User: The target is a DUF6265 domain-containing protein from Flavobacterium: MKSHKLPLVIALVLACLASCKNNSSEKKFDKLEKLNWLVGNWEQKLPDGTLKETWTKQNDSTFSGDSYFITPKDTVHFESIKLTQRAEELTYNATVVGQNNDEPVQFKLTSDADNTFAFENPAHDYPQKITYKKINGTSLVATISGKQQGKPTSESYAMTKK

The starting minibinder is: MIDEETKEIFRRKARELKRKLEEKGIDLEDVRGFGLLLRMKDGSKRILPFNREALEDEESFPKAFFSVSYTEEEVEENLKKAEDFEIVVMPYER

Folding the sequences together gives this model.
């Protein structure tokens, strides 16, 4: 019964494969999809203003991030980020205003265990590592770290989803 | 390449910020990060984060421990394009 329908199943499977290519794009971007929780608006209130980081799904393979410092007088955009998956590689491409001639710096995903996503670029001056840790559905800690002029250095940003 | 006047402005603003924090009962050791909020000559705004160490030793401005992720050269280049600046608190919570 099953094997005799194989020619029609092959034709249907080929049609399903053509149709499933759109559905397979979800499997195709499995590393980025683990970060669906990141999409939204995150903030950290500070004495002189608010640090805001906004993440949007640009398309199936790319999330866009933007970081702002907000005061009563000013809204200062200081960083844009692209999270992009191509094949099995997820990259974090950061452009910081007034740094690196305004050119992006690329970090590659090296770990996504335990709700902790680590991106690394060992050749970068500083940082060499960026980590996003999901604490819960409304709380994350972002950490930059590495050697800064030979000195181990780390800075963390605790953010709450709004 | 930063002139002495700009260094002195930074030092004065750093002392003013430190005194303000003391008056509010905020221990400088509990504030990990700061920002140099630049008003650029073209009307745009930029913020350059820096670590507490640069505020504790303001004579070393704009040397390397000023910068979280900016080089001394990058700080100098941004300051050349700036009209003025303020020092703001950007703490990283433990």
């Amino acid at each position: 019964m099953k094997s005799h329908k194989l020619p029609l199943v092959i034709a249907l499977v080929l049609a399903c494969l053509a149709s499933c290519k759109n559905n397979s794009s979800e499997k195709k971007f499995d590393k980025l999809e683990k970060l669906n929780w990141l999409v939204g608006n995150w903030e950290q209130k500070l004495p002189d203003g608010t640090l805001k980081e906004t993440w949007t799904k640009q398309n199936d393979s790319t999330f866009s991030g933007d970081s702002y410092f907000i005061t009563p007088k000013d809204t200062v955009h200081f960083e844009s980020i692209k999270l992009t998956q191509r094949a099995e590689e997820l990259t974090y491409n950061a452009t910081v205003v007034g740094q690196n001639n305004d050119e992006p710096v690329q970090f590659k995903l090296t770990s996504d265990a335990d709700n902790t996503f680590a991106f690394e670029n060992p050749a970068h001056d500083y940082p060499q590592k960026i980590t996003y840790k999901k604490i819960n559905g409304t709380s994350l800690v972002a950490t930059i770290s590495g050697k800064q002029q030979g000195k181990p250095t780390s800075e963390s940003y605790a953010m709450t989803k709004k | 390449m930063i002139d002495e006047e700009t260094k002195e402005i930074f030092r004065r603003k750093a002392r003013e910020l430190k005194r303000k924090l003391e008056e509010k009962g905020i221990d400088l050791e509990d504030v990990r990060g700061f920002g140099l909020l630049l008003r650029m000559k073209d009307g745009s705004k930029r913020i350059l984060p820096f670590n507490r160490e640069a505020l504790e030793d303001e004579e070393s401005f704009p040397k390397a421990f000023f910068s979280v992720s900016y080089t001394e050269e990058e700080v100098e280049e941004n300051l050349k394009k700036a009209e003025d600046f303020e020092i703001v608190v950007m703490p990283y919570e433990r």

All structures and changes in binding here are computed predictions, unconfirmed by measurement.

What does G33Q+S69G do in the first trial?

Advisor: G33Q+S69G is predicted to improve binding and becomes the baseline. In the binder's first strand, G33 has no stable contact, whereas Q33 rests against target Y157 and hydrogen-bonds to it. Binder loop position 69 keeps its backbone hydrogen bond to target Q99. The added glutamine side chain is a plausible cause, though neither mutation is tested alone.

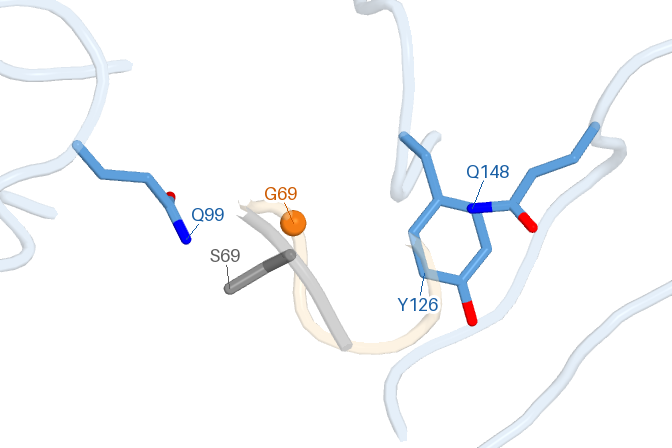
Binder S69G near target Q99, Y126 and Q148, with the old residue gray, the new one orange and the target blue. Here and below, any dashes link polar atoms that lie close in one sampled model; a bond that most other predictions lack is treated as absent in the text.

User: What about E74D+V89K?

Advisor: E74D+V89K is computed to be unfavorable and is dropped. In the binder's fourth helix, aspartate preserves glutamate's contacts with target Q99 and N100. In its third strand, K89 gains a salt bridge to target D48 but gives up valine's backbone hydrogen bond to D48 and contact with P47. The binder also shifts, and its Q33 stops resting against target Y157.

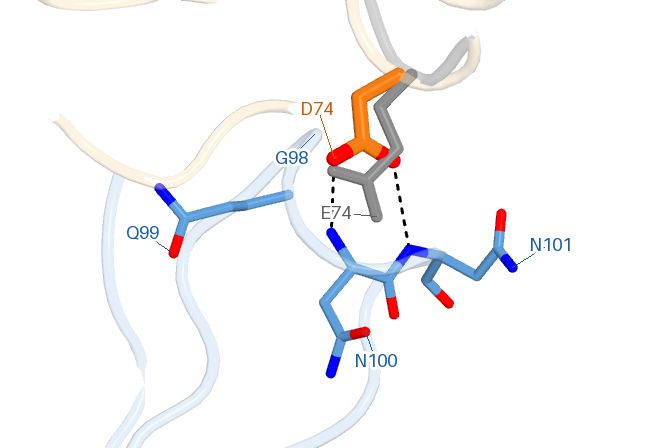
Binder E74D near target G98, Q99, N100 and N101, with the old binder overlaid on the new pose.

User: And P91N alone?

Advisor: P91N is predicted to boost binding and is carried forward. This third-strand proline touches target L46 and Y157. Asparagine keeps the Y157 contact and hydrogen-bonds to target Q44 and the S156 backbone, probably helping because it supplies polar groups that proline lacks.

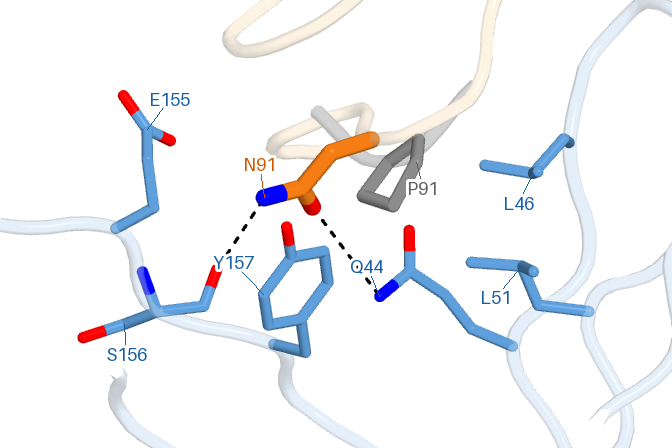
Binder P91N among target Q44, L46, S156 and Y157.

User: How does K45H fare?

Advisor: With K45H the modelled interaction gets weaker, so lysine stays in the binder's second strand. Both residues lie against target D74 and V76, but the salt bridge to D74 becomes a hydrogen bond. Mostly neutral histidine likely suits that carboxylate less well.

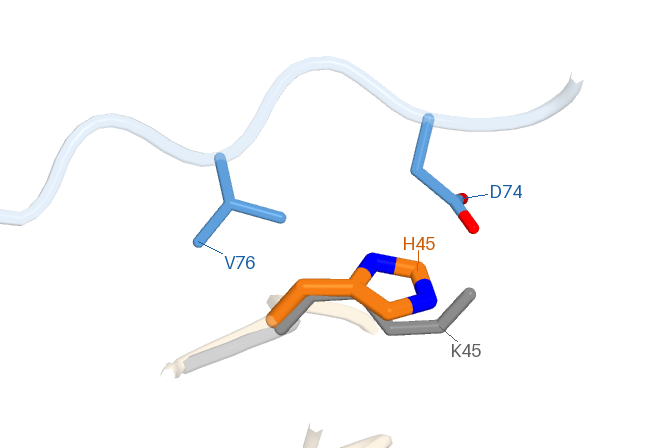
Binder K45H beside target D74 and V76.

User: What happens with L37Y+I47M+S67F+V89T?

Advisor: This set is predicted to be severely damaging and is discarded. Binder Y37 and T89 add hydrogen bonds to target D74 and D48, respectively. However, second-strand I47 nestles against target F69, V76 and F78, and methionine retains only F69. In the binder's third helix, position 67 loses its backbone hydrogen bond to target Y126, and F66 loses hold of target Q148. These losses seem to outweigh the new bonds.

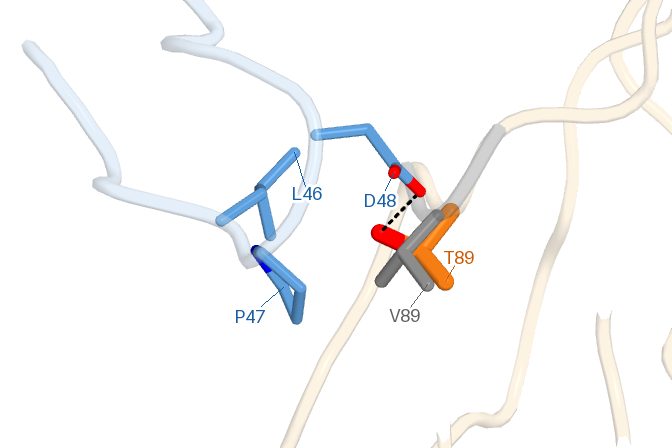
Binder V89T beside target L46, P47 and D48.

User: What does E53L+S67D do?

Advisor: E53L+S67D is predicted to impair binding, leaving the baseline unchanged. Binder position 53 has no lasting target contact either way. D67 touches target Q148 but lacks serine's backbone bond to Y126, and binder F66 again separates from Q148. Both replacements of S67 thus accompany the same losses, hinting that serine suits the local backbone.

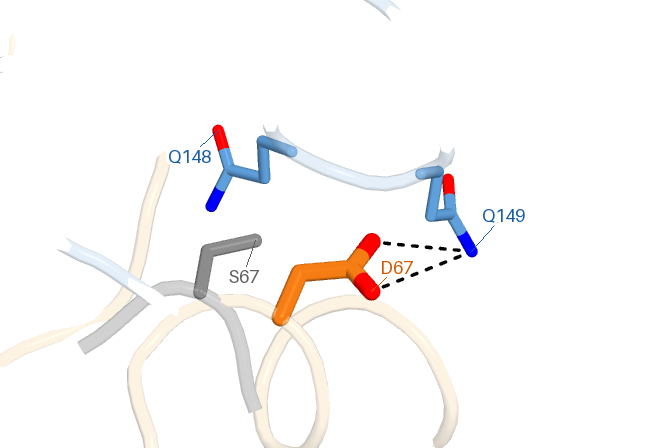
Binder S67D near target Q148 and Q149, with the old binder overlaid on the new pose.

User: How about V68S+Y70F?

Advisor: V68S+Y70F is computed to be favorable and joins the baseline. Binder V68 only grazes the target, while S68 makes a backbone hydrogen bond to target Q99. In the adjoining loop, F70 gives up tyrosine's hydrogen bond to the target V97 backbone but covers V96 as well as G98 and Q99. A nonpolar ring may fit this patch better.

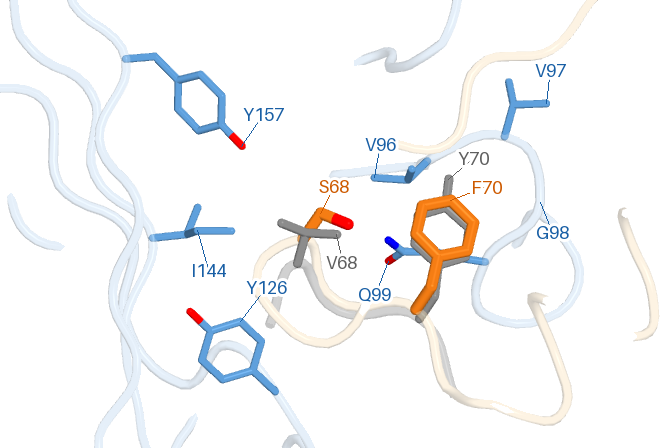
Binder V68S+Y70F with target V96, V97, G98, Q99 and Y126.

User: And E74K+V89R?

Advisor: E74K+V89R is predicted to diminish binding sharply and is not kept. Binder K74 loses glutamate's contacts with target Q99 and N100. R89 stays against target P47 and adds a salt bridge and backbone hydrogen bond to D48, but binder K20 loses its own bridge to D48, and binder I26 leaves P47. The new charge pair may merely replace an existing one.

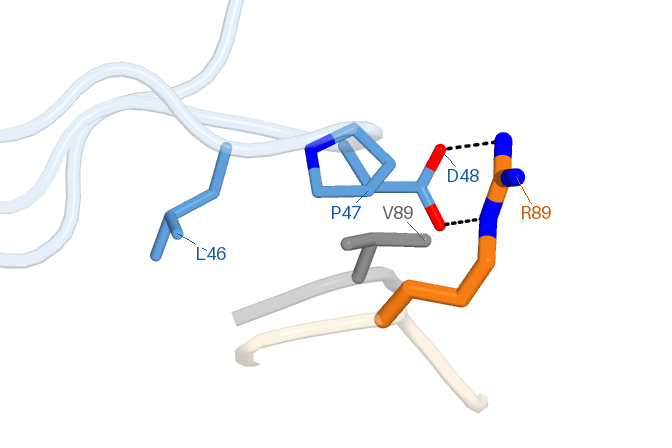
Binder V89R beside target L46, P47 and D48.

User: What comes of K45Y+F70D?

Advisor: The modelled interaction gets much weaker, so the baseline stands. Binder Y45 still touches target D74 and V76 but cannot form lysine's salt bridge, and D70 loses the ring's contacts with target V96, G98 and Q99. The binder shifts, and its salt bridges to target D48 and E155 also disappear.

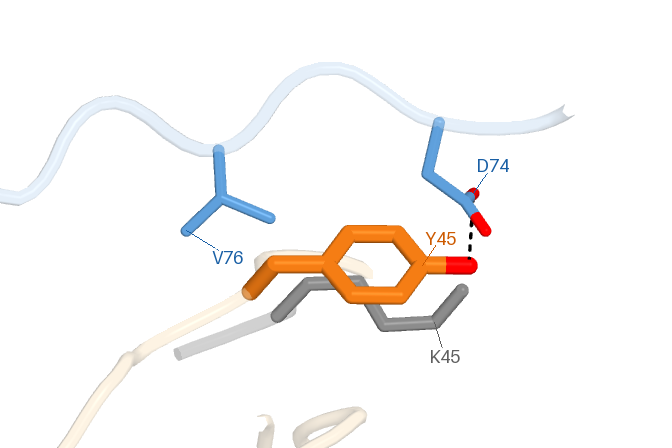
Binder K45Y beside target D74 and V76.

User: What about L17N+S68V?

Advisor: L17N+S68V is predicted to be tolerated, with no clear change, and is not adopted. In the binder's first helix, L17 only brushes target D48, and N17 has no stable contact. Position 68 keeps its backbone bond to target Q99 as valine, so that bond does not seem to require serine.

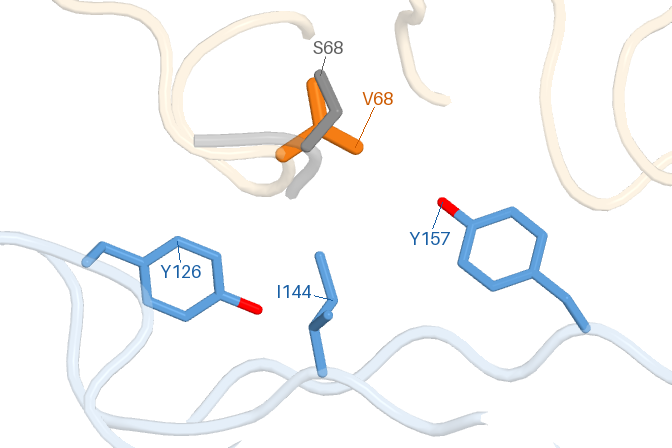
Binder S68V near target Y126, I144 and Y157.

User: How does K20Y+F70S turn out?

Advisor: K20Y+F70S is computed to be strongly unfavorable and is dropped. First-helix Y20 forfeits lysine's salt bridge to target D48. Small S70 scarcely reaches target Q99, where phenylalanine covers V96, G98 and Q99. Again a charge pair and the ring go together, so their effects cannot be separated.

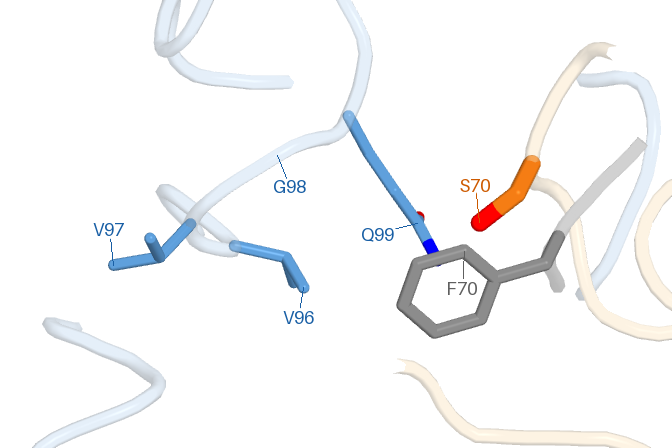
Binder F70S beside target V96, V97, G98 and Q99.

User: What happens with R12E+L17K+E74D+Y92L?

Advisor: This combination is predicted to be advantageous and becomes the baseline. Binder K17 takes over the salt bridge to target D48 from K20. Third-strand L92 keeps the backbone bond to target Q44 and leans on L46 instead of P47. Binder D74 retains target Q99 but loses the N100 bond, while position 12 has no stable contact before or after. Elsewhere, binder S67 bonds to target Y126 and binder R94 meets target A158. E74D also appears in an unfavorable pair, so its own effect is unclear.

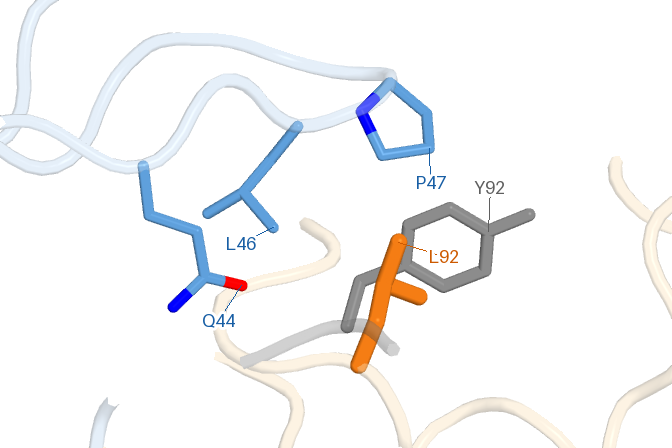
Binder Y92L beside target Q44, L46 and P47.

User: And S67G+S68F+G69S+M90L?

Advisor: These mutations are predicted to impair binding and are set aside. Binder G67 moves its backbone bond from target Y126 to Q148, F68 keeps the Q99 bond, and S69 bonds to the Y126 backbone. Third-strand M90 spans target F69 and F78, whereas shorter leucine reaches only F69. Binder Q33 also loses packing against target E155 and Y157. Gains elsewhere, including a salt bridge from binder R39 to target D74, apparently do not compensate.

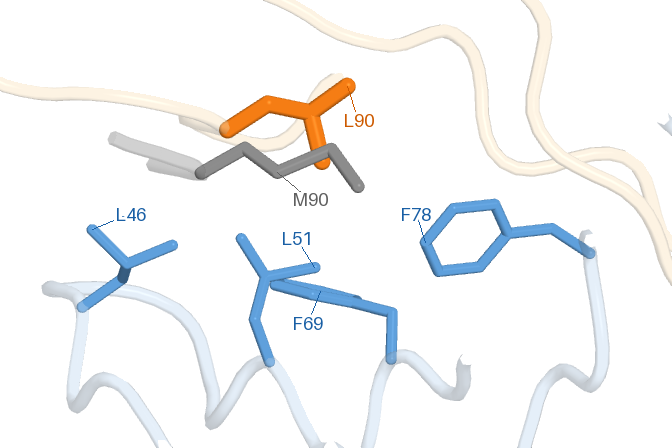
Binder M90L among target L46, L51, F69 and F78.

User: What does R32T+R46K+N91L+L92D do?

Advisor: It is predicted to diminish binding greatly, and the baseline holds. Binder K46 preserves the contact with target V97, but T32 loses the salt bridge to target E155. L91 still touches target Y157, yet cannot make asparagine's hydrogen bonds to E155 and S156. D92 loses leucine's hold on target Q44 and L46. Stripping so many contacts from neighboring target strands probably explains the decline.

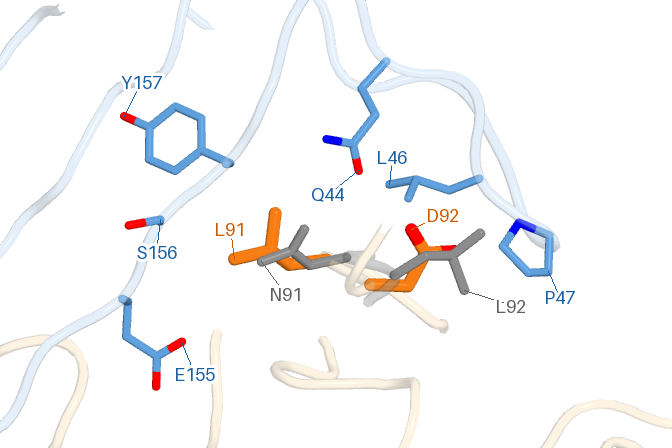
Binder N91L+L92D near target Q44, L46, E155, S156 and Y157.

User: How about F70V+D74K?

Advisor: F70V+D74K is computed to be unfavorable and is not retained. Binder F70 touches target G98 and Q99, while smaller valine reaches only Q99. Binder position 74 moves from target Q99 to G98. Farther away, binder Q33 and F66 lose packing, which the local changes do not readily explain.

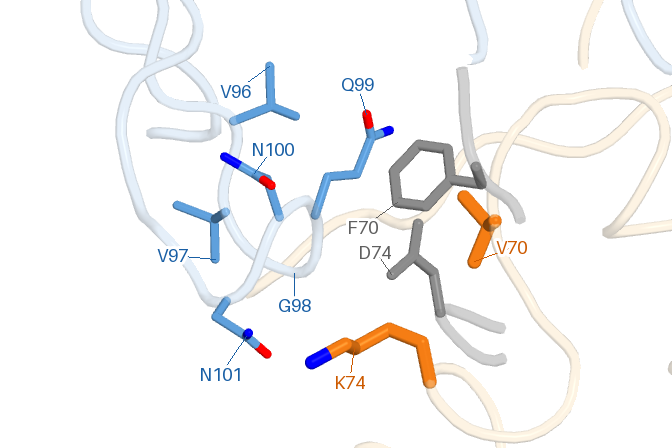
Binder F70V+D74K near target V96, G98, Q99 and N100.

User: Which design is best overall?

Advisor: The baseline from trial 12, which is predicted to bind far better than the start. It carries R12E+L17K+G33Q+V68S+S69G+Y70F+E74D+P91N+Y92L.

Its sequence is: MIDEETKEIFREKAREKKRKLEEKGIDLEDVRQFGLLLRMKDGSKRILPFNREALEDEESFPKAFFSSGFTEEDVEENLKKAEDFEIVVMNLER

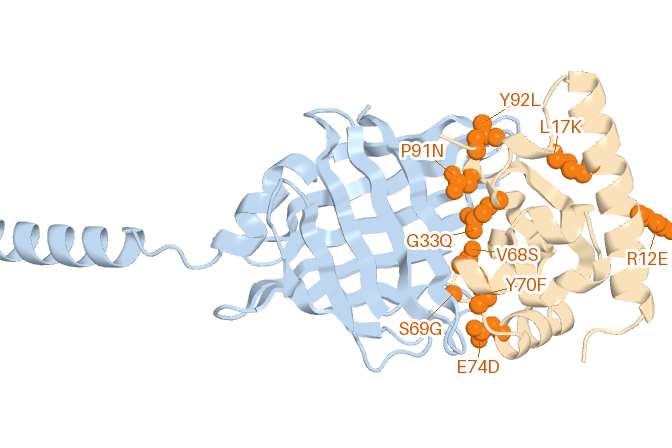
The final complex, with the target pale blue, the binder pale orange and side chains that differ from the start as orange spheres.

User: What does this target want from a binder?

Advisor: The clearest evidence comes from single mutations. The predictions favor asparagine at binder position 91, hydrogen-bonding around target S156, and lysine at 45, paired with target D74.

Combined mutations suggest the rest. The predictions favor positive binder residues at 32, facing target E155, and at 17 or 20, facing target D48. They favor hydrophobic I47 and M90 against target F69 and F78, an aromatic F70 over target G98 and Q99, Q33 on target Y157, and L92 on target L46. Binder residues 66 to 68 supply backbone hydrogen bonds, with serine apparently preferred at 67.

They disfavor sets that remove the ring at binder position 70, shorten the hydrophobic reach to target F78, or place positive charges at binder positions 74 or 89. A new salt bridge or hydrogen bond is no guarantee of better predicted binding when established contacts are lost along with it.